The target is a hydrophobin from the Hyaloscypha hepaticicola/Rhizoscyphus ericae species complex.

Target sequence: MRFSTTSLMPLLPLLTTTTTAFSCNSTFPLTVCCGAYIPYETGSATDLAIFCGPAPLNSTIDMATNITSTEAYCPAAASVTDQRYPGCCQRYESREEMAFNCLPQ

Starting antibody Fv, with heavy (HC) and light (LC) chains each numbered sequentially: VH: EVHLLESGGNLVQPGGSLRLSCAASGFTVDDYSMSWVRQAPGKGLEWVSGVMKNDILIDYADAVKGRFTITRDNSKNTLYLQMNSLRAEDTAIYYCAKESLLLGDIVLDSWGQGTLVTVSS VL: DIQMTQSPSSLSASVGDRVTITCQASQDINSYLAWYQQKPGKAPELRIYDASNLYTGVPSRFSGSGSGTDFTFTISSLQPEDIATYYCQQSDDLKFTFGPGTKVDIK

Here is the predicted structure of the unmutated complex.
């Protein structure tokens, strides 16, 4: 049995945002998307992160409580090598695309 | 205990070359960010070069870029500064320093005693 | 590169005096500023990090404040062993720069 599917219709733009939302606390307040996280030194509780950018934000309103929530996310990339991963950091350096004192999320 | 000991400072003519060494103990040199800082006689401190943990980023002050090369040898736990095309204004005490990230600030929390480089005709 | 300035270039004060040194950055450096003490003939030693935090083992008479472009280093009661040159250092740009130094002497 063969069905005509919506895949034969005009395609929607190929924009995907399928990664898990996250938020950061006041101690590590900067929401970032980074390519790799490396302990700053052996035994460090926090990481140095590289290939970083600021994480996009998404805001939603709970209709029952009228409370707004804002969460960060890292967009799905076309390939694994281009994927950026969520982190919460204390410092971000856009010139080097680096972040400091990070906790991967 | 962290300890840094610089060596290799000498008298050299303009256009000459030197290699400075910084022997480290109490930590593994490749696991930390490290800097060279110099101080001309009677003058202030000038950052010369730095290498981040695992050589992720290597950078130089503009005054030395293209003439100086920072490297390290983990088998000897030693940081190096290769200095070529030396000029009179490179005359200084050269310090080796270990970096630390304290809160958001990158600091030089351990310094060696320094080694004197004199560039004179 | 970020330029750092310090004021004054030198000062003389009596034991017990309050000493204040200022440091200015050519651009906003957040709180990414450290203060170093260099005694005559010695290597510099870290005193203050992240603008206002005492490094381990540093006497409480030392303090720092400021953010952005204007920073202050204070010795609340000058002691004879505080004779030194004091340098600020920014780390907002990973090409670190130091202030020109402030020489502190006892009258």
């Amino acid at each position: 049995m063969r069905f005509s599917t919506t895949s034969l219709m005009p395609l929607l733009p190929l924009l995907t945002t399928t990664t898990t939302a996250f938020s950061c606390n006041s101690t590590f307040p900067l929401t970032v998307c980074c390519g790799a996280y490396i302990p700053y030194e052996t035994g460090s509780a926090t990481d140095l992160a590289i290939f970083c950018g600021p994480a996009p934000l998404n805001s939603t309103i709970d209709m029952a409580t009228n409370i707004t929530s804002t969460e960060a996310y890292c967009p799905a990339a076309a390939s694994v090598t281009d994927q950026r991963y969520p982190g919460c950091c204390q410092r971000y350096e856009s010139r080097e695309e680096m972040a400091f004192n990070c906790l991967p999320q | 205990e962290v300890h840094l000991l610089e060596s290799g400072g000498n008298l050299v003519q303009p256009g000459g070359s030197l290699r400075l060494s910084c022997a480290a103990s109490g930590f593994t040199v490749d696991d930390y960010s490290m800097s060279w800082v110099r101080q001309a006689p009677g003058k202030g401190l000038e950052w010369v070069s730095g290498v981040m943990k695992n050589d992720i980023l290597i950078d130089y002050a503009d005054a030395v870029k293209g003439r100086f090369t920072i490297t390290r040898d983990n088998s000897k736990n030693t940081l190096y500064l290769q200095m070529n095309s030396l000029r009179a204004e490179d005359t200084a005490i050269y310090y080796c320093a270990k970096e630390s990230l304290l809160l958001g600030d990158i600091v030089l929390d351990s310094w060696g005693q320094g080694t004197l480089v004199t560039v004179s005709s | 590169d970020i330029q750092m300035t310090q004021s004054p270039s030198s000062l003389s004060a009596s034991v017990g005096d309050r000493v204040t040194i200022t440091c200015q950055a050519s651009q906003d450096i957040n709180s990414y500023l450290a203060w170093y003490q260099q005694k005559p003939g010695k290597a510099p030693e870290l005193r203050i990090y992240d603008a206002s935090n005492l490094y381990t083992g540093v006497p409480s008479r030392f303090s720092g404040s400021g953010s952005g472009t204007d920073f202050t280093f204070t010795i609340s009661s000058l002691q004879p062993e505080d004779i030194a040159t004091y340098y600020c250092q920014q780390s907002d740009d990973l090409k670190f720069t130091f202030g020109p130094g402030t020489k502190v002497d006892i009258k």

All structures and binding outcomes here are predictions from modeled interfaces, not measurements.

The first variant is LC D93S, in CDR-L3, where the aspartate sits near the like-charged target E96. The mutation is computed to be neutral and is not kept. The serine only grazes target R95, and removing this repulsion alone seems to matter little.

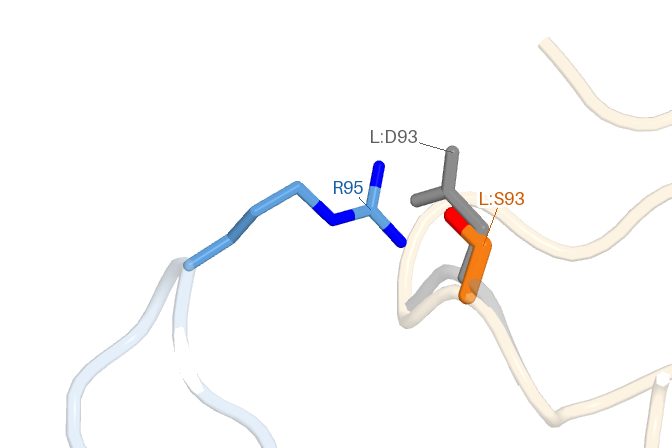
LC D93S near target R95, with the old side chain in gray, the new one in orange and target residues in blue. Each close-up shows one of several predicted models, with close polar atoms joined by dashes; a bond that most other predictions lack is treated as absent in the text.

The next variant combines HC I56P, LC D92T and LC L94R. HC I56, in CDR-H2, rests on target I38 and M98, LC D92 lies near target E93, and LC L94 lies against target E96 and F100. The combination is computed to be strongly unfavorable, yielding no reliable pose. Lost hydrophobic packing or a loop distorted by proline could be responsible.

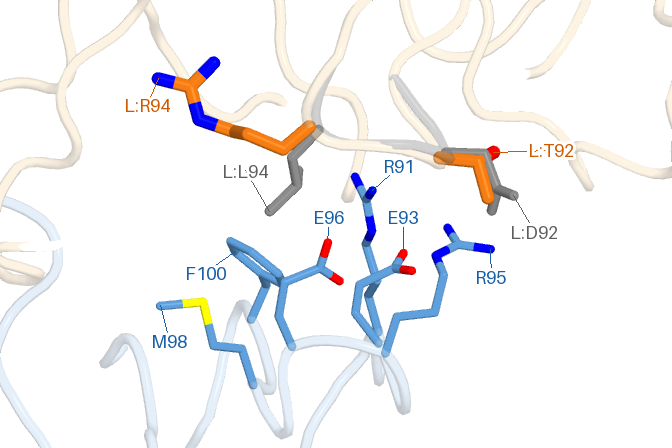
LC L94R and D92T overlaid on the earlier design's pose, near target E93, E96 and F100.

HC K53R comes with LC D92K and D93S. HC K53 hydrogen-bonds to the backbone of target P39 and leans on Y40, while the LC aspartates face target E93 and E96. This variant is computed to be favorable and becomes the best design so far. HC R53 keeps the hydrogen bond and lies against target E41. LC K92 forms a salt bridge with target E93 and a backbone hydrogen bond to R91, while LC S93 makes no lasting contact. Turning repulsion into attraction plausibly helps, though the arginine may contribute too.

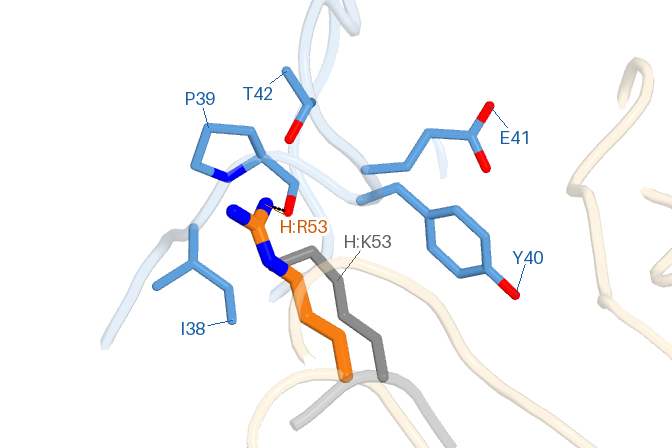
HC K53R beside target P39, Y40 and E41.

HC S100D changes a CDR-H3 serine that just brushes target Y40 and E41. It is computed to be strongly unfavorable. The model finds no dependable pose, perhaps because the new carboxylate would sit close to that of target E41.

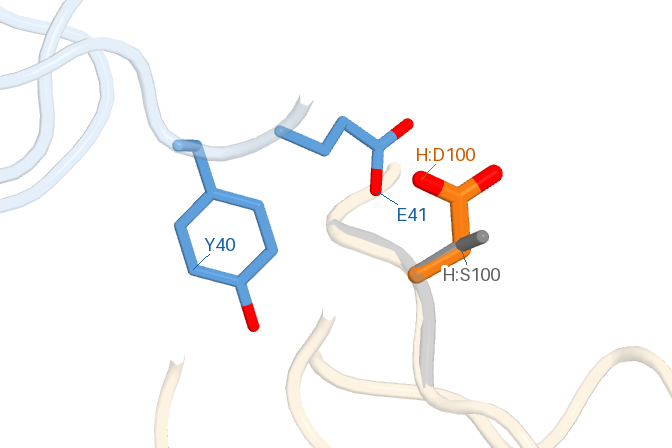
HC S100D overlaid on the earlier design's pose, by target Y40 and E41.

LC L94F enlarges the side chain lying against target E96 and F100. The result is computed to be neutral, so leucine stays. The ring reaches target R91 and E93 as well, but the wider contact brings no evident gain.

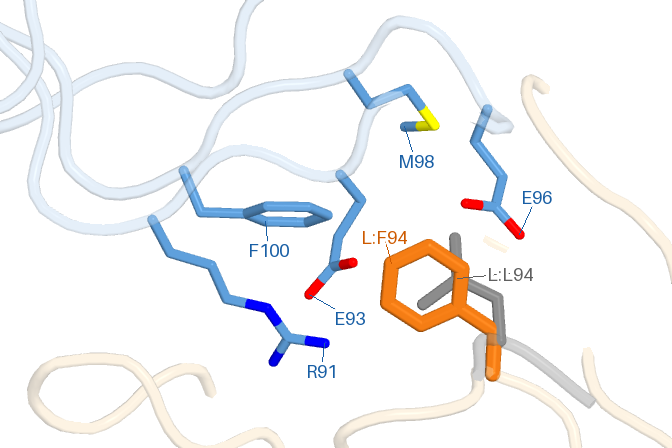
LC L94F among target R91, E93, E96 and F100.

HC M52F and L101F introduce aromatic rings together. HC M52 contacts target M98 and F100, and HC L101 nestles against target Y40, F100 and N101. The pair is computed to be strongly unfavorable, with no convincing pose. One or both rings may fit poorly in space that suits the more flexible original side chains.

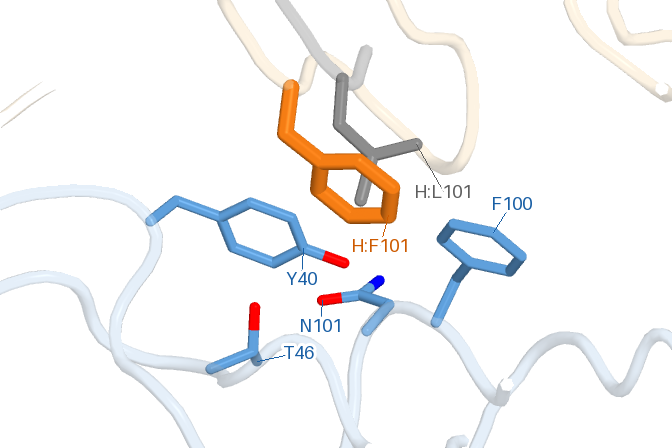
HC L101F with target Y40, F100 and N101.

In HC Y32N with I106L, the CDR-H1 tyrosine starts against target E41 and the CDR-H3 isoleucine against target F100. The variant is computed to be favorable, and both mutations carry forward. HC N32 hardly meets target E41, while HC L106 spans target Y40 and F100. HC K98 gains a salt bridge with target E41, HC E99 a hydrogen bond to target Y40, and HC R53 contact with target I38, although HC M52 leaves target F100. The smaller asparagine may make room for these polar contacts, but neither mutation is tested alone.

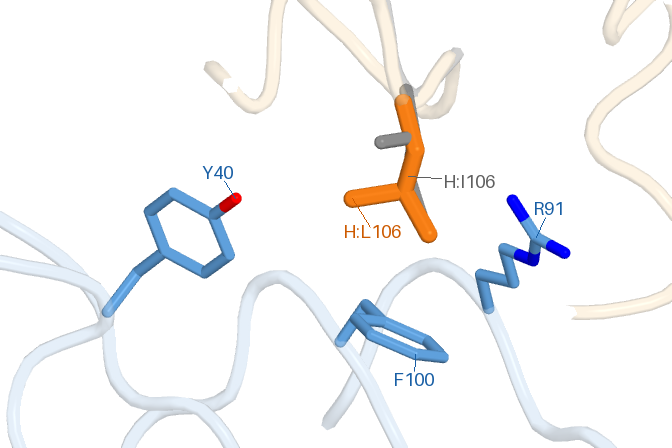
HC I106L next to target Y40 and F100.

HC G104N adds a side chain to a CDR-H3 glycine whose backbone hydrogen-bonds to target R91. This mutation is computed to be favorable and joins the best design so far. The asparagine retains that bond, lies against target Q90 and R91, and hydrogen-bonds to target Q90 and N101. Its amide, able to both donate and accept, appears well matched to these polar neighbors.

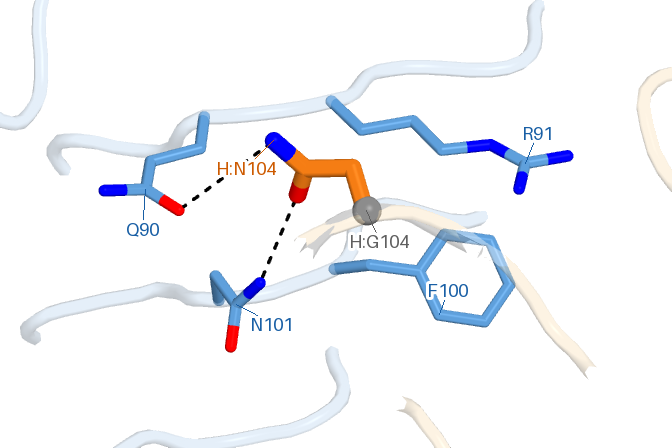
HC G104N among target Q90, R91 and N101.

HC D31G is paired with LC K92Y. The CDR-H1 aspartate hydrogen-bonds to target T42, and the lysine forms the salt bridge with target E93. Together they are computed to be unfavorable. The glycine only skims target Y40, E41 and T42, and the tyrosine keeps just the backbone bond to target R91. Either lost polar contact could explain the decline, which renewed packing of HC M52 on target F100 does not offset.

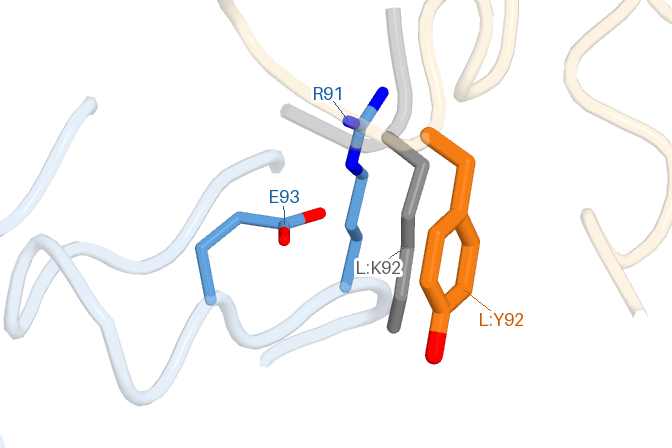
LC K92Y near target R91 and E93.

HC N104T replaces the amide that links target Q90 and N101. It is computed to be unfavorable. Threonine keeps the packing and backbone bond at target R91 but loses the hydrogen bonds to Q90 and N101, and LC K92 loses its backbone bond to target R91. The shorter, branched side chain probably cannot span the same gap.

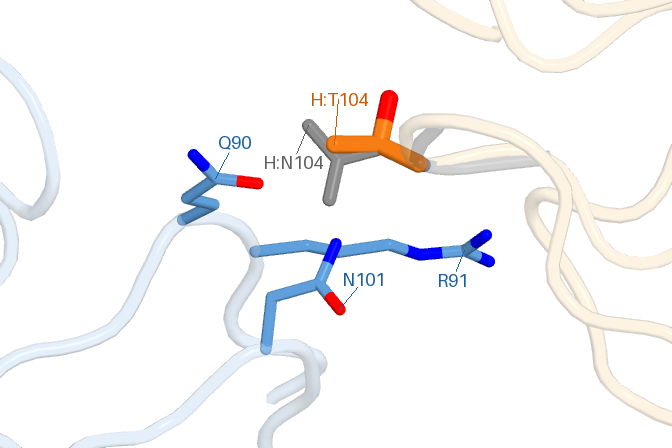
HC N104T, with the old binder overlaid on the new pose, near target Q90, R91 and N101.

Another variant joins HC L57N and L101G. HC L57, in CDR-H2, has only glancing contact with target M98, whereas HC L101 sits on target Y40 and F100. The outcome is computed to be strongly unfavorable, and no trustworthy pose emerges. Stripping the leucine from those aromatic rings is the likelier cause, though it is not isolated.

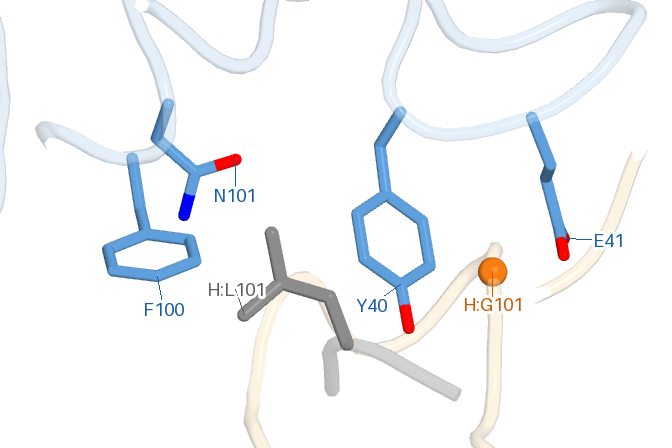
HC L101G overlaid on the earlier design's pose, by target Y40 and F100.

HC R53K with LC K92N alters the arginine touching target I38, P39 and E41 and the lysine paired with target E93. These mutations are computed to be unfavorable. HC K53 still bonds to the target P39 backbone and touches I38, but trades E41 for Y40. LC N92 scarcely reaches target R91 and E93. HC D31 gains a bond to the target T42 backbone and HC M52 regains target F100, but the missing salt bridge may outweigh these gains.

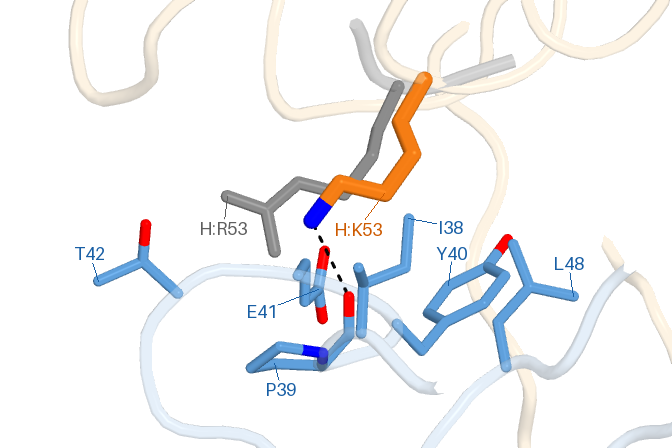
HC R53K beside target I38, P39, Y40 and E41.

HC L101T and L106N put polar side chains in place of the leucines covering target Y40 and F100. The change is computed to be strongly unfavorable, leaving the pose uncertain. Smaller polar groups are probably poor partners for this aromatic patch.

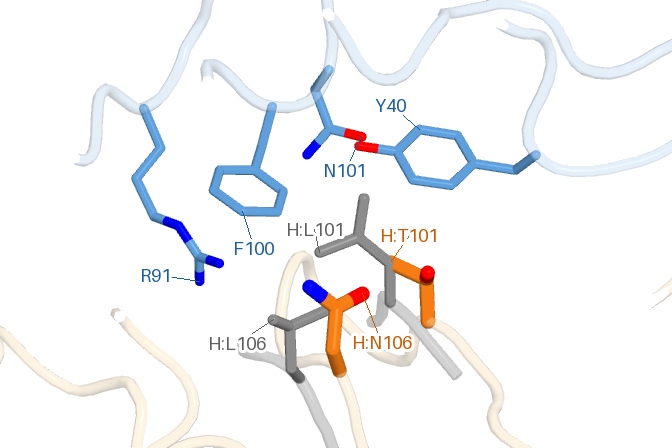
HC L106N and L101T around target Y40 and F100.

HC L101I and LC L94I swap leucines for their isomer. HC L101 contacts target Y40 and F100, while LC L94 contacts target E96 and F100 and makes a backbone hydrogen bond to E96. The variant is computed to be unfavorable. HC I101 keeps its partners, but LC I94 retains only the packing against target E96. Hydrogen bonds from HC N104 to target Q90 and from LC S91 to target R91 also disappear. Branching nearer the backbone may shift one or both loops.

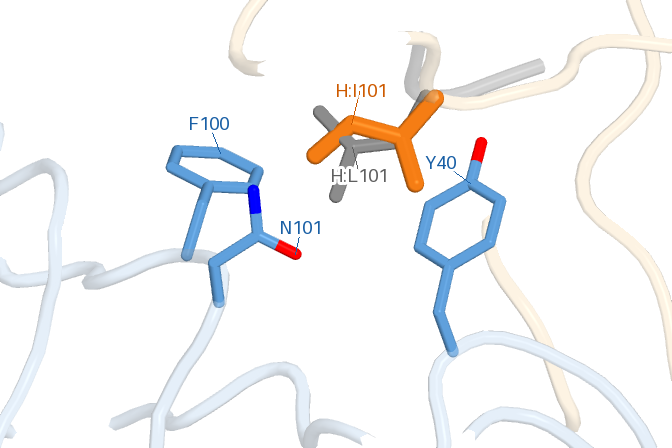
HC L101I against target Y40 and F100.

HC M52I, S100A and L101F come together. The methionine lies on target L48 and M98, the serine grazes target Y40, and the leucine meets target Y40 and F100. This set is computed to be strongly unfavorable and gives no credible pose. It shares HC L101F with an earlier variant that fares similarly, suggesting crowding there, but both also replace HC M52.

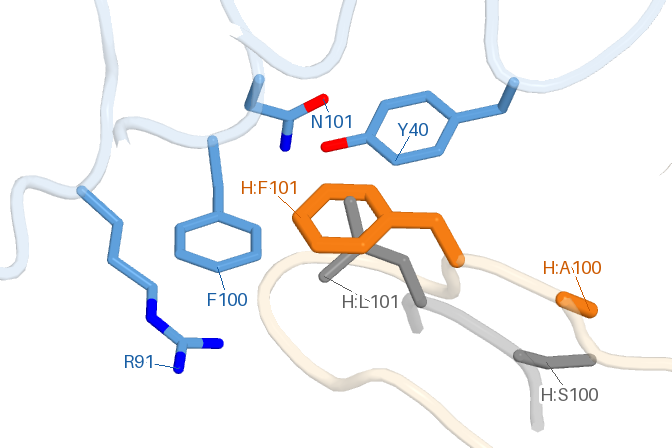
HC L101F and S100A near target Y40 and F100.

HC R53Y replaces the arginine that lies against target I38 and E41 and bonds to the P39 backbone. The mutation is computed to be unfavorable. Tyrosine spreads along target I38, P39, Y40 and E41 without that hydrogen bond, and LC S91 loses one to target R91. Broader packing apparently cannot replace a long, positive hydrogen-bond donor beside target E41.

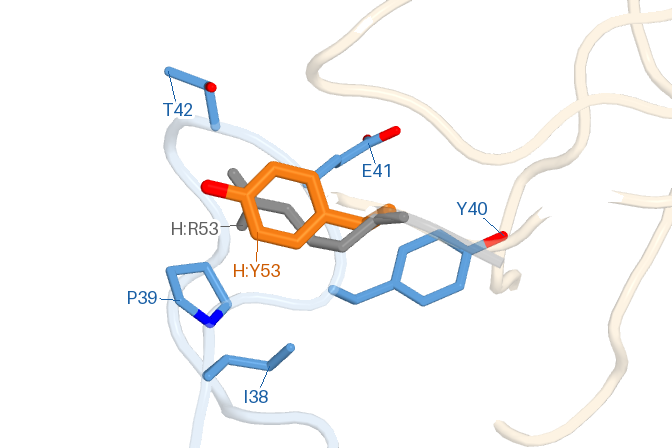
HC R53Y along target I38, P39, Y40 and E41.

The best design overall carries HC Y32N, K53R, G104N and I106L with LC D92K and D93S. It is computed to be far more favorable than the start, with a confidently modeled interface.

Final sequence: VH: EVHLLESGGNLVQPGGSLRLSCAASGFTVDDNSMSWVRQAPGKGLEWVSGVMRNDILIDYADAVKGRFTITRDNSKNTLYLQMNSLRAEDTAIYYCAKESLLLNDLVLDSWGQGTLVTVSS VL: DIQMTQSPSSLSASVGDRVTITCQASQDINSYLAWYQQKPGKAPELRIYDASNLYTGVPSRFSGSGSGTDFTFTISSLQPEDIATYYCQQSKSLKFTFGPGTKVDIK

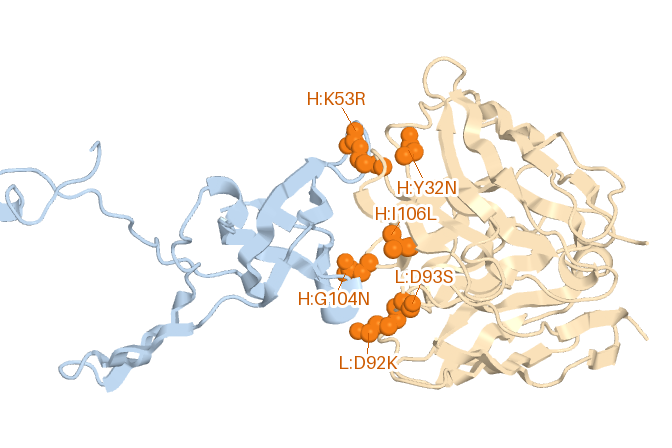
The final complex, with the target in pale blue, the binder in pale orange and side chains that differ from the start as orange spheres.

For this target, the predictions favor aliphatic cover over Y40 and F100, supplied by HC L101 and L106, with LC L94 also meeting target F100 and HC M52 resting on target L48 and M98. LC 94 tolerates phenylalanine. Every variant that replaces HC L101 or M52 fares worse, although each carries other mutations too.

Around that patch, the predictions favor matched polar groups: asparagine at HC 104 for target Q90 and N101, lysine at LC 92 for target E93, and arginine at HC 53 for the target P39 backbone. HC K98 pairs with target E41, HC E99 and D31 hydrogen-bond to target Y40 and T42, and CDR-H3 and CDR-L3 both hold target R91. The changes to avoid are aspartate at HC 100, shrinking the CDR-H3 leucines or making them polar, and trading hydrogen bonds or salt bridges for aromatic bulk.